The target is a bacterial CN hydrolase domain-containing protein.

Target sequence: MVIGFMICTEVMFTEWARHYGRQGVNILAVPRATPPHARWEVAPRMAAISSGAFVISSNHAGNQLFGGRGLIIDPDGEILAETSRQTPFVTAEIDLEVSAQAKKTYPRDVQE

Starting minibinder: SEVTLEQIYPDGSESTLRKRAEDSDVVSLREDADGRSKRFTLRLSADGDFELVDPATGQLLRIEIED

The two are predicted to dock like this:
């Protein structure tokens, strides 16, 4: 398996997610400490689509400003699971072949 | 920033890889040779820890990112 990292604000750079996907990344780890704004859901979902990787995005719940909402996202951008202060642990089953197949489909297969 | 990847095998043995995030944003890990290790249970905690479990062997990969 190939693990890539996009730390916090780096998840906003969709060209980086696409580049990691072309390097064969199957799992993107995206640690965050961010407030509960919609951009912090949209950006990790787009990173999954752009890379064809599973995205696992933690959101630190250490203070009142951060929502603690972490996400597990499939290579098609669908949220598989999420954490909260009330549900601090989540699991999902992933199959790396799903990522391998996703990289062969639109929009990951578009030439530049 | 430093990334620590810890592998815990069913026999209780461990291996650790340390990598500086600023030098490379990609880590390639060896998989089992038989392709059956393509399915994992992924665990995410609100504290930011990531865990991958191979349900066939019970092998655990823990990923910690130190800031």

All structures and binding outcomes here come from computation, and none has been measured.

## Candidate 1

Replacing the binder's Asp67 with Asn leaves predicted binding essentially unchanged. Neither residue holds a steady contact with the target from this terminal position, so the charge probably matters little. The starting design remains the best so far.

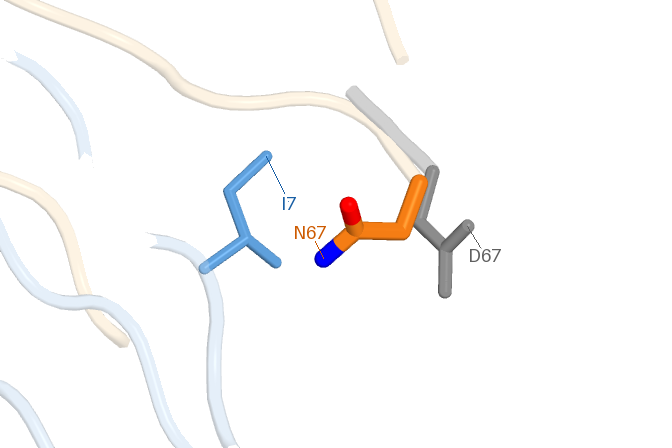
Asp67 to Asn near target Ile7, with the old side chain gray, the new one orange and the target blue. Only one of the repeated predictions is pictured each time, with dashes for its possible hydrogen bonds; the text follows the consensus of the predictions, so the two can differ.

## Candidate 2

Arg39 to Asn with Leu42 to Gln is computed to be unfavorable. Arg39 forms salt bridges with the target's Glu93 and Asp95, while Leu42 lies against its Ile56, Ile72 and Ile94. The variant cannot be placed reliably, but removing a positive charge or putting an amide on a hydrophobic patch could each hurt.

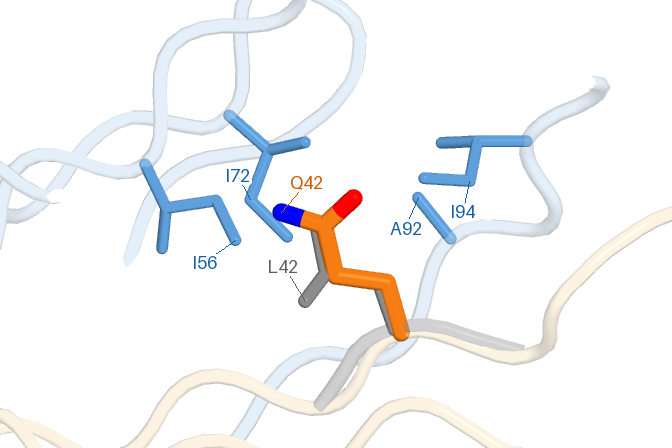
Leu42 to Gln, with target Ile56, Ile72, Ala92 and Ile94.

## Candidate 3

Leu29 to Tyr, Arg43 to Pro and Leu44 to Val together give a predicted loss, with no dependable binding geometry. The original residues touch the target at Met1, at Phe89 and Thr91, and around Ile56 and Ile72, respectively. Proline lacks a backbone NH and may distort the binder's fourth strand, though its effect is not isolated.

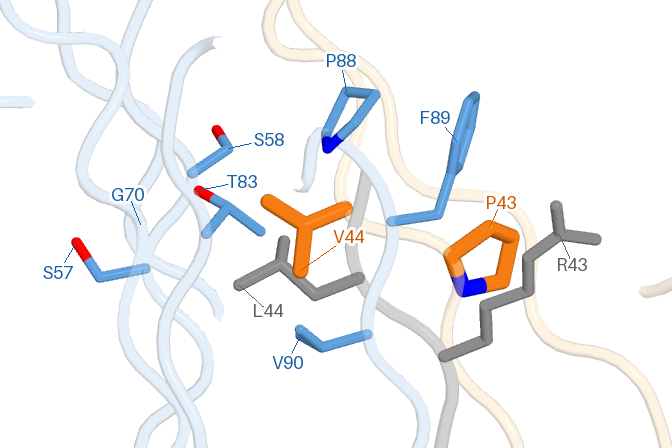
Leu44 to Val and Arg43 to Pro, with target residues including Ser58, Phe89 and Val90.

## Candidate 4

Combining Leu29 to Ile, Lys38 to Ile and Phe50 to Glu is predicted to diminish binding. The new arrangement is uncertain. Lys38 can no longer offer its salt bridge to target Glu97, and a carboxylate seems a poor substitute for the ring covering target Ala29 and Ile56.

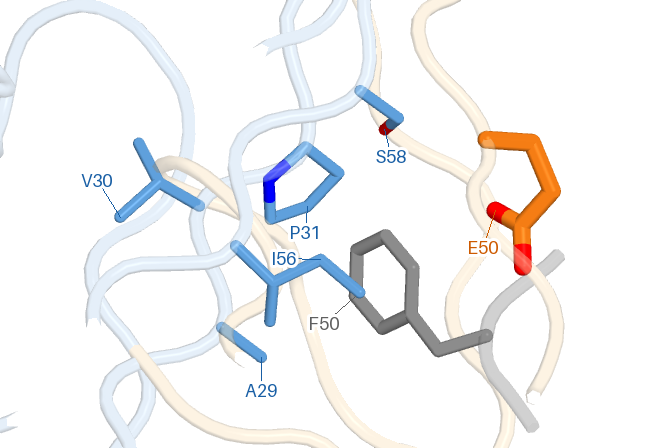
Phe50 to Glu, laid onto the earlier pose, with target Ala29, Pro31 and Ile56.

## Candidate 5

Gln7 to Phe, Ala21 to Leu and Glu22 to Phe produce a predicted gain, making this the best design so far. These positions previously contribute little contact. Now the binder's Phe7 meets target Phe5, and Leu21 reaches target Ile7, Thr9 and Glu10. Phe22 settles against the target's Glu10, Phe13 and Trp16, and its backbone hydrogen-bonds to Glu10. The added hydrophobic coverage plausibly helps, but the credit cannot be divided.

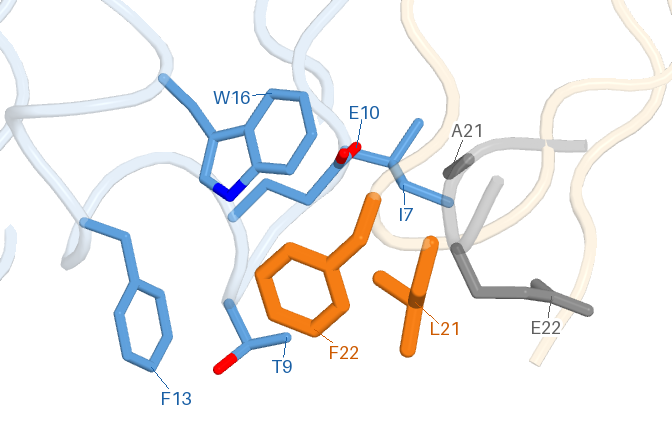
Glu22 to Phe and Ala21 to Leu, with the old binder laid onto the new pose, beside target Ile7, Glu10, Phe13 and Trp16.

## Candidate 6

Leu44 to Ile is predicted to boost binding and is carried forward. On the target, Ile44 keeps Ile56, Ser58, Gly70, Ile72 and Val90, including the backbone hydrogen bond to Val90, but gives up Ser57, Leu71 and Thr83. Nearby, the backbones of binder Ala46 and Gly48 gain hydrogen bonds to target His60. Since the side chain itself touches less, the benefit may come from isoleucine's shape and strand preference seating this segment better.

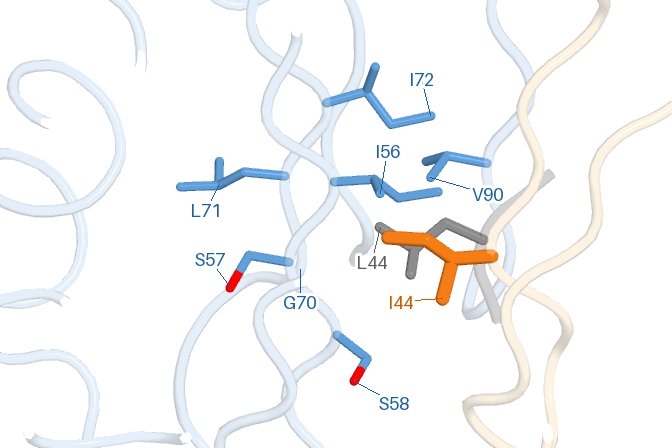
Leu44 to Ile, with target Ile56, Ser58, Gly70, Ile72 and Val90.

## Candidate 7

A large predicted loss follows Leu17 to Phe, Lys19 to Gly and Glu31 to Lys, and the complex is not reliably modelled. Beforehand, Leu17 touches target Phe5, Lys19 spans target Phe5 and Ile7 and pairs with Glu10, and Glu31 only grazes the target. Glycine removes that lysine's interactions and may loosen the strand, making it a plausible contributor.

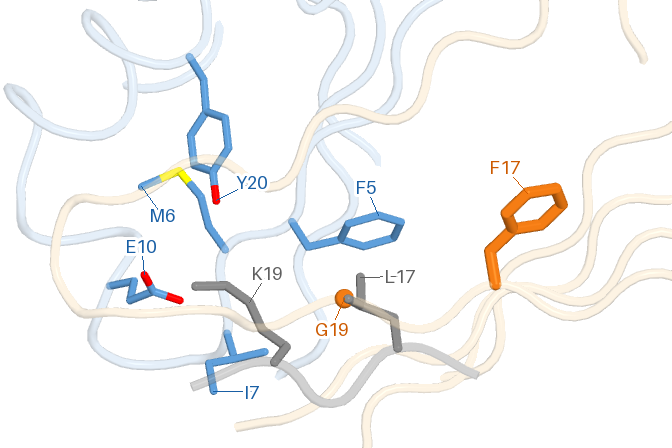
Lys19 to Gly and Leu17 to Phe, laid onto the earlier pose, with target Phe5, Ile7 and Glu10.

## Candidate 8

Leu29 to Glu is computed to be strongly unfavorable. Leucine rests against target Met1 and hydrogen-bonds with it backbone to backbone. Glutamate scarcely reaches it, and the backbone pairing passes to binder Arg30. A charged side chain apparently unsettles this hydrophobic end of the strand pairing.

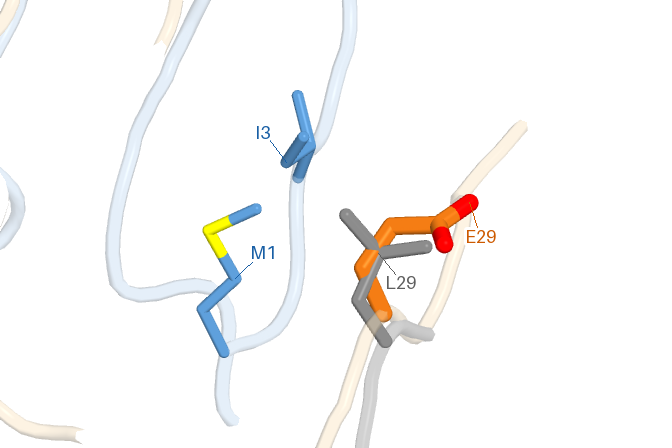
Leu29 to Glu, with target Met1 and Ile3.

## Candidate 9

Phe22 to Glu plus Ile44 to Val is predicted to diminish binding. Glu22 abandons the target's Glu10, Phe13 and Trp16. Val44 keeps its backbone bond to target Val90 and still touches Ser58 and Ile72, but falls short of Ile56 and Gly70. Either loss of coverage could be responsible.

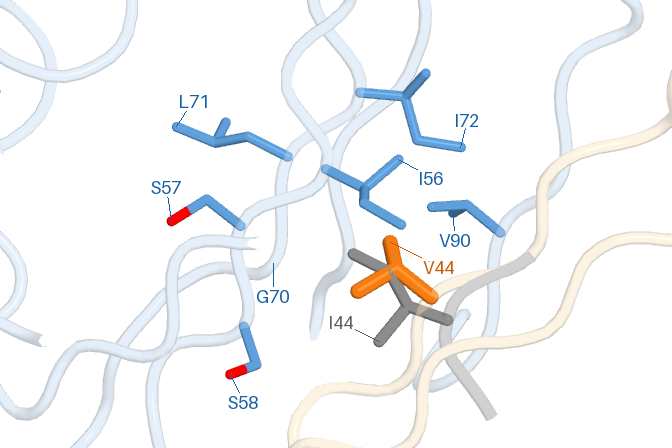
Ile44 to Val, with target Ile56, Ser58, Gly70, Ile72 and Val90.

## Candidate 10

Lys19 to His alone brings a large predicted loss. Lysine lies along target Phe5 and Ile7 and forms a salt bridge with Glu10, whereas histidine holds no lasting contact. Binder Asp23 also ends up near target Glu10, bringing like charges together. Both length and positive charge seem to matter, consistent with the glycine variant.

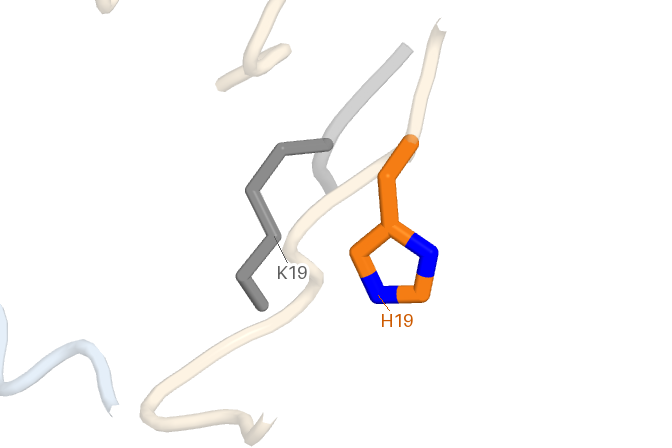
Lys19 to His, with the old binder laid onto the new pose and no target residue close enough to draw.

## Candidate 11

The combination of Phe22 to Trp, Phe50 to Asn and Ile65 to Leu is computed to be unfavorable. Trp22 retains target Glu10 and Phe13 but loses Trp16. Asn50 gains hydrogen bonds to target Ser58 while releasing Ala29, Pro31 and Ser57. Leu65 keeps target Pro31 and adds Arg32. The new contacts may not repay the lost aromatic packing.

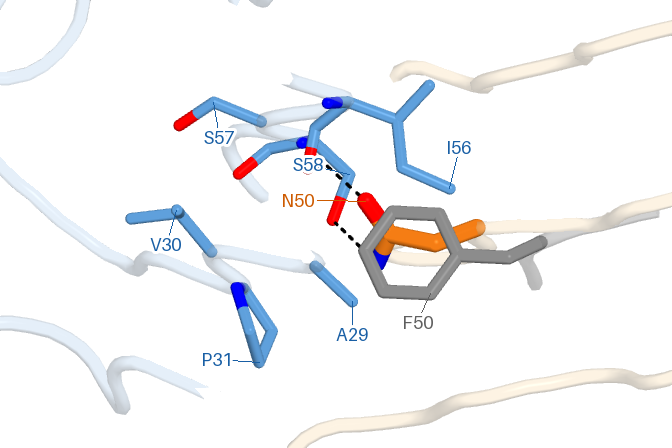
Phe50 to Asn, with target Ala29, Pro31, Ile56, Ser57 and Ser58.

## Candidate 12

Leu21 to Asn, Val27 to Arg and Phe40 to Lys are together predicted to diminish binding sharply. Asn21 loses target Thr9, but Arg27 and Lys40 preserve their predecessors' backbone bonds and contacts, so contacts alone explain little. The cost may lie in placing charges against the target's hydrophobic Phe5, Met1 and Leu96.

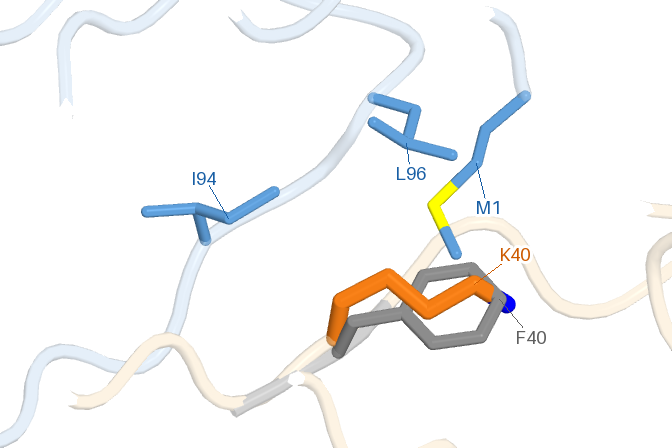
Phe40 to Lys, with target Met1, Ile94 and Leu96.

## Candidate 13

Asp25 to Leu with Phe40 to Tyr is computed to be favorable and becomes the best design so far. Leu25 keeps the backbone hydrogen bond to target Tyr20 and adds both side-chain contact and backbone pairing with target Phe5. Like phenylalanine, Tyr40 covers target Met1 and Leu96 and pairs with the Ile94 backbone. The visible change is at position 25, but neither replacement is tested alone.

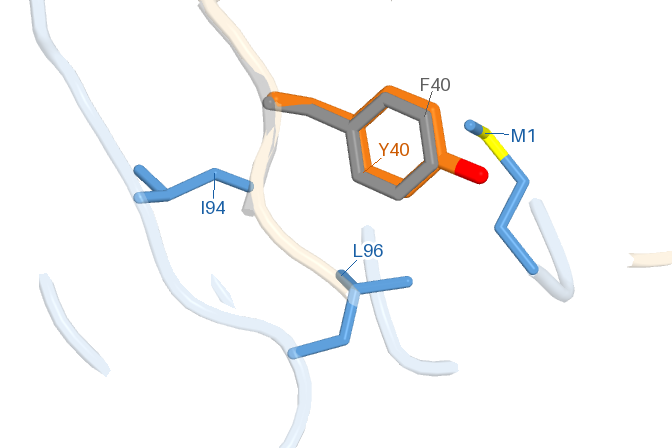
Phe40 to Tyr, with target Met1, Ile94 and Leu96.

## Candidate 14

Leu52 to Ala results in a large predicted loss. Both residues touch target Met1, so that contact does not explain it. Elsewhere, binder Leu42, Ile44 and Phe50 lose target Ile72, Ser58 and Ser57, respectively. Leucine's bulk may support the surrounding hydrophobic packing.

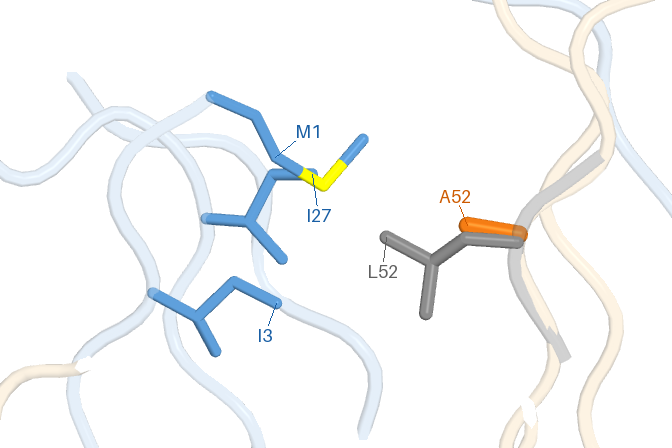
Leu52 to Ala, with target Met1, Ile3 and Ile27.

## Candidate 15

Asp23 to Tyr is predicted to diminish binding. Aspartate only skims target Glu10, Trp16 and Tyr20, and tyrosine does no more than brush the last two. Meanwhile, binder Leu5 and Phe7 leave target Phe5. The ring may shift the neighboring strands without finding a good site itself.

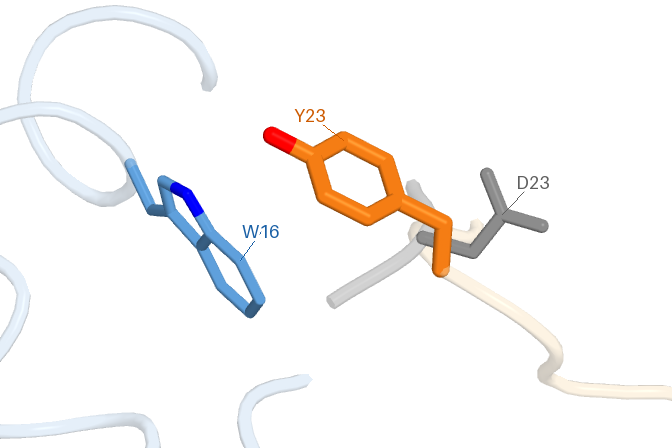
Asp23 to Tyr, with target Trp16.

## Candidate 16

Arg39 to Ile is computed to be highly unfavorable. Isoleucine still touches target Asp95 but cannot form arginine's salt bridge. This acidic spot appears to need a positive partner, which also fits the earlier variant containing Asn39.

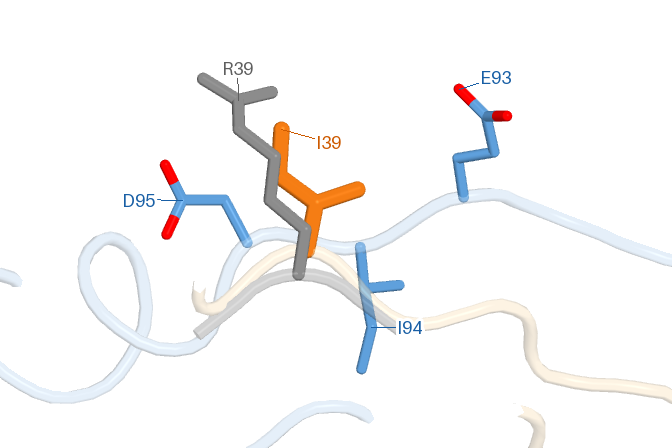
Arg39 to Ile, with target Glu93, Ile94 and Asp95.

## The resulting design

Candidate 13 is the overall best, with a confidently modelled interface and a large predicted gain over the start. It carries Gln7 to Phe, Ala21 to Leu, Glu22 to Phe, Asp25 to Leu, Phe40 to Tyr and Leu44 to Ile.

Final sequence: SEVTLEFIYPDGSESTLRKRLFDSLVVSLREDADGRSKRYTLRISADGDFELVDPATGQLLRIEIED

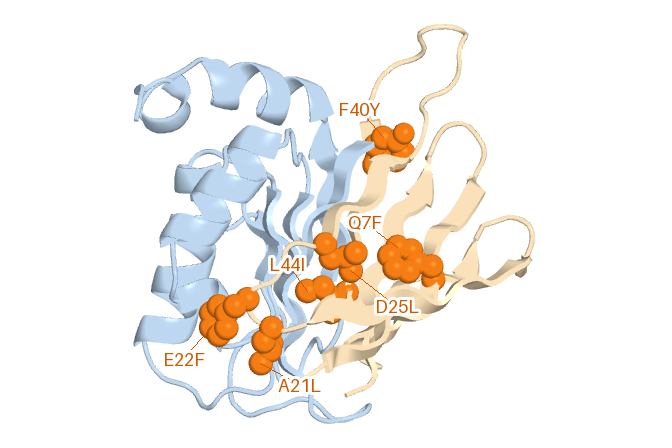
The final complex, with the target pale blue, the binder pale orange and the changed side chains as orange spheres.

## What this target wants

The predictions favor a binder that pairs backbones with two target strands: binder positions 25, 27 and 29 with Phe5, Ile3 and Met1, and positions 40, 42 and 44 with Ile94, Ala92 and Val90.

Around these pairings they favor hydrophobic side chains. Single replacements support leucine at 29 and 52, both by target Met1, and isoleucine at 44, by target Ile56 and Ile72. Grouped replacements suggest, less firmly, phenylalanine at 7, 22 and 50, leucine at 21, 25 and 42, valine at 27 and an aromatic ring at 40. Two positive charges complete the pattern: binder Lys19 for target Glu10, and binder Arg39 for target Asp95.

The predictions argue against removing either charge, putting polar or charged groups on the hydrophobic patches, shrinking position 52, or adding tyrosine at 23, where it finds little to hold.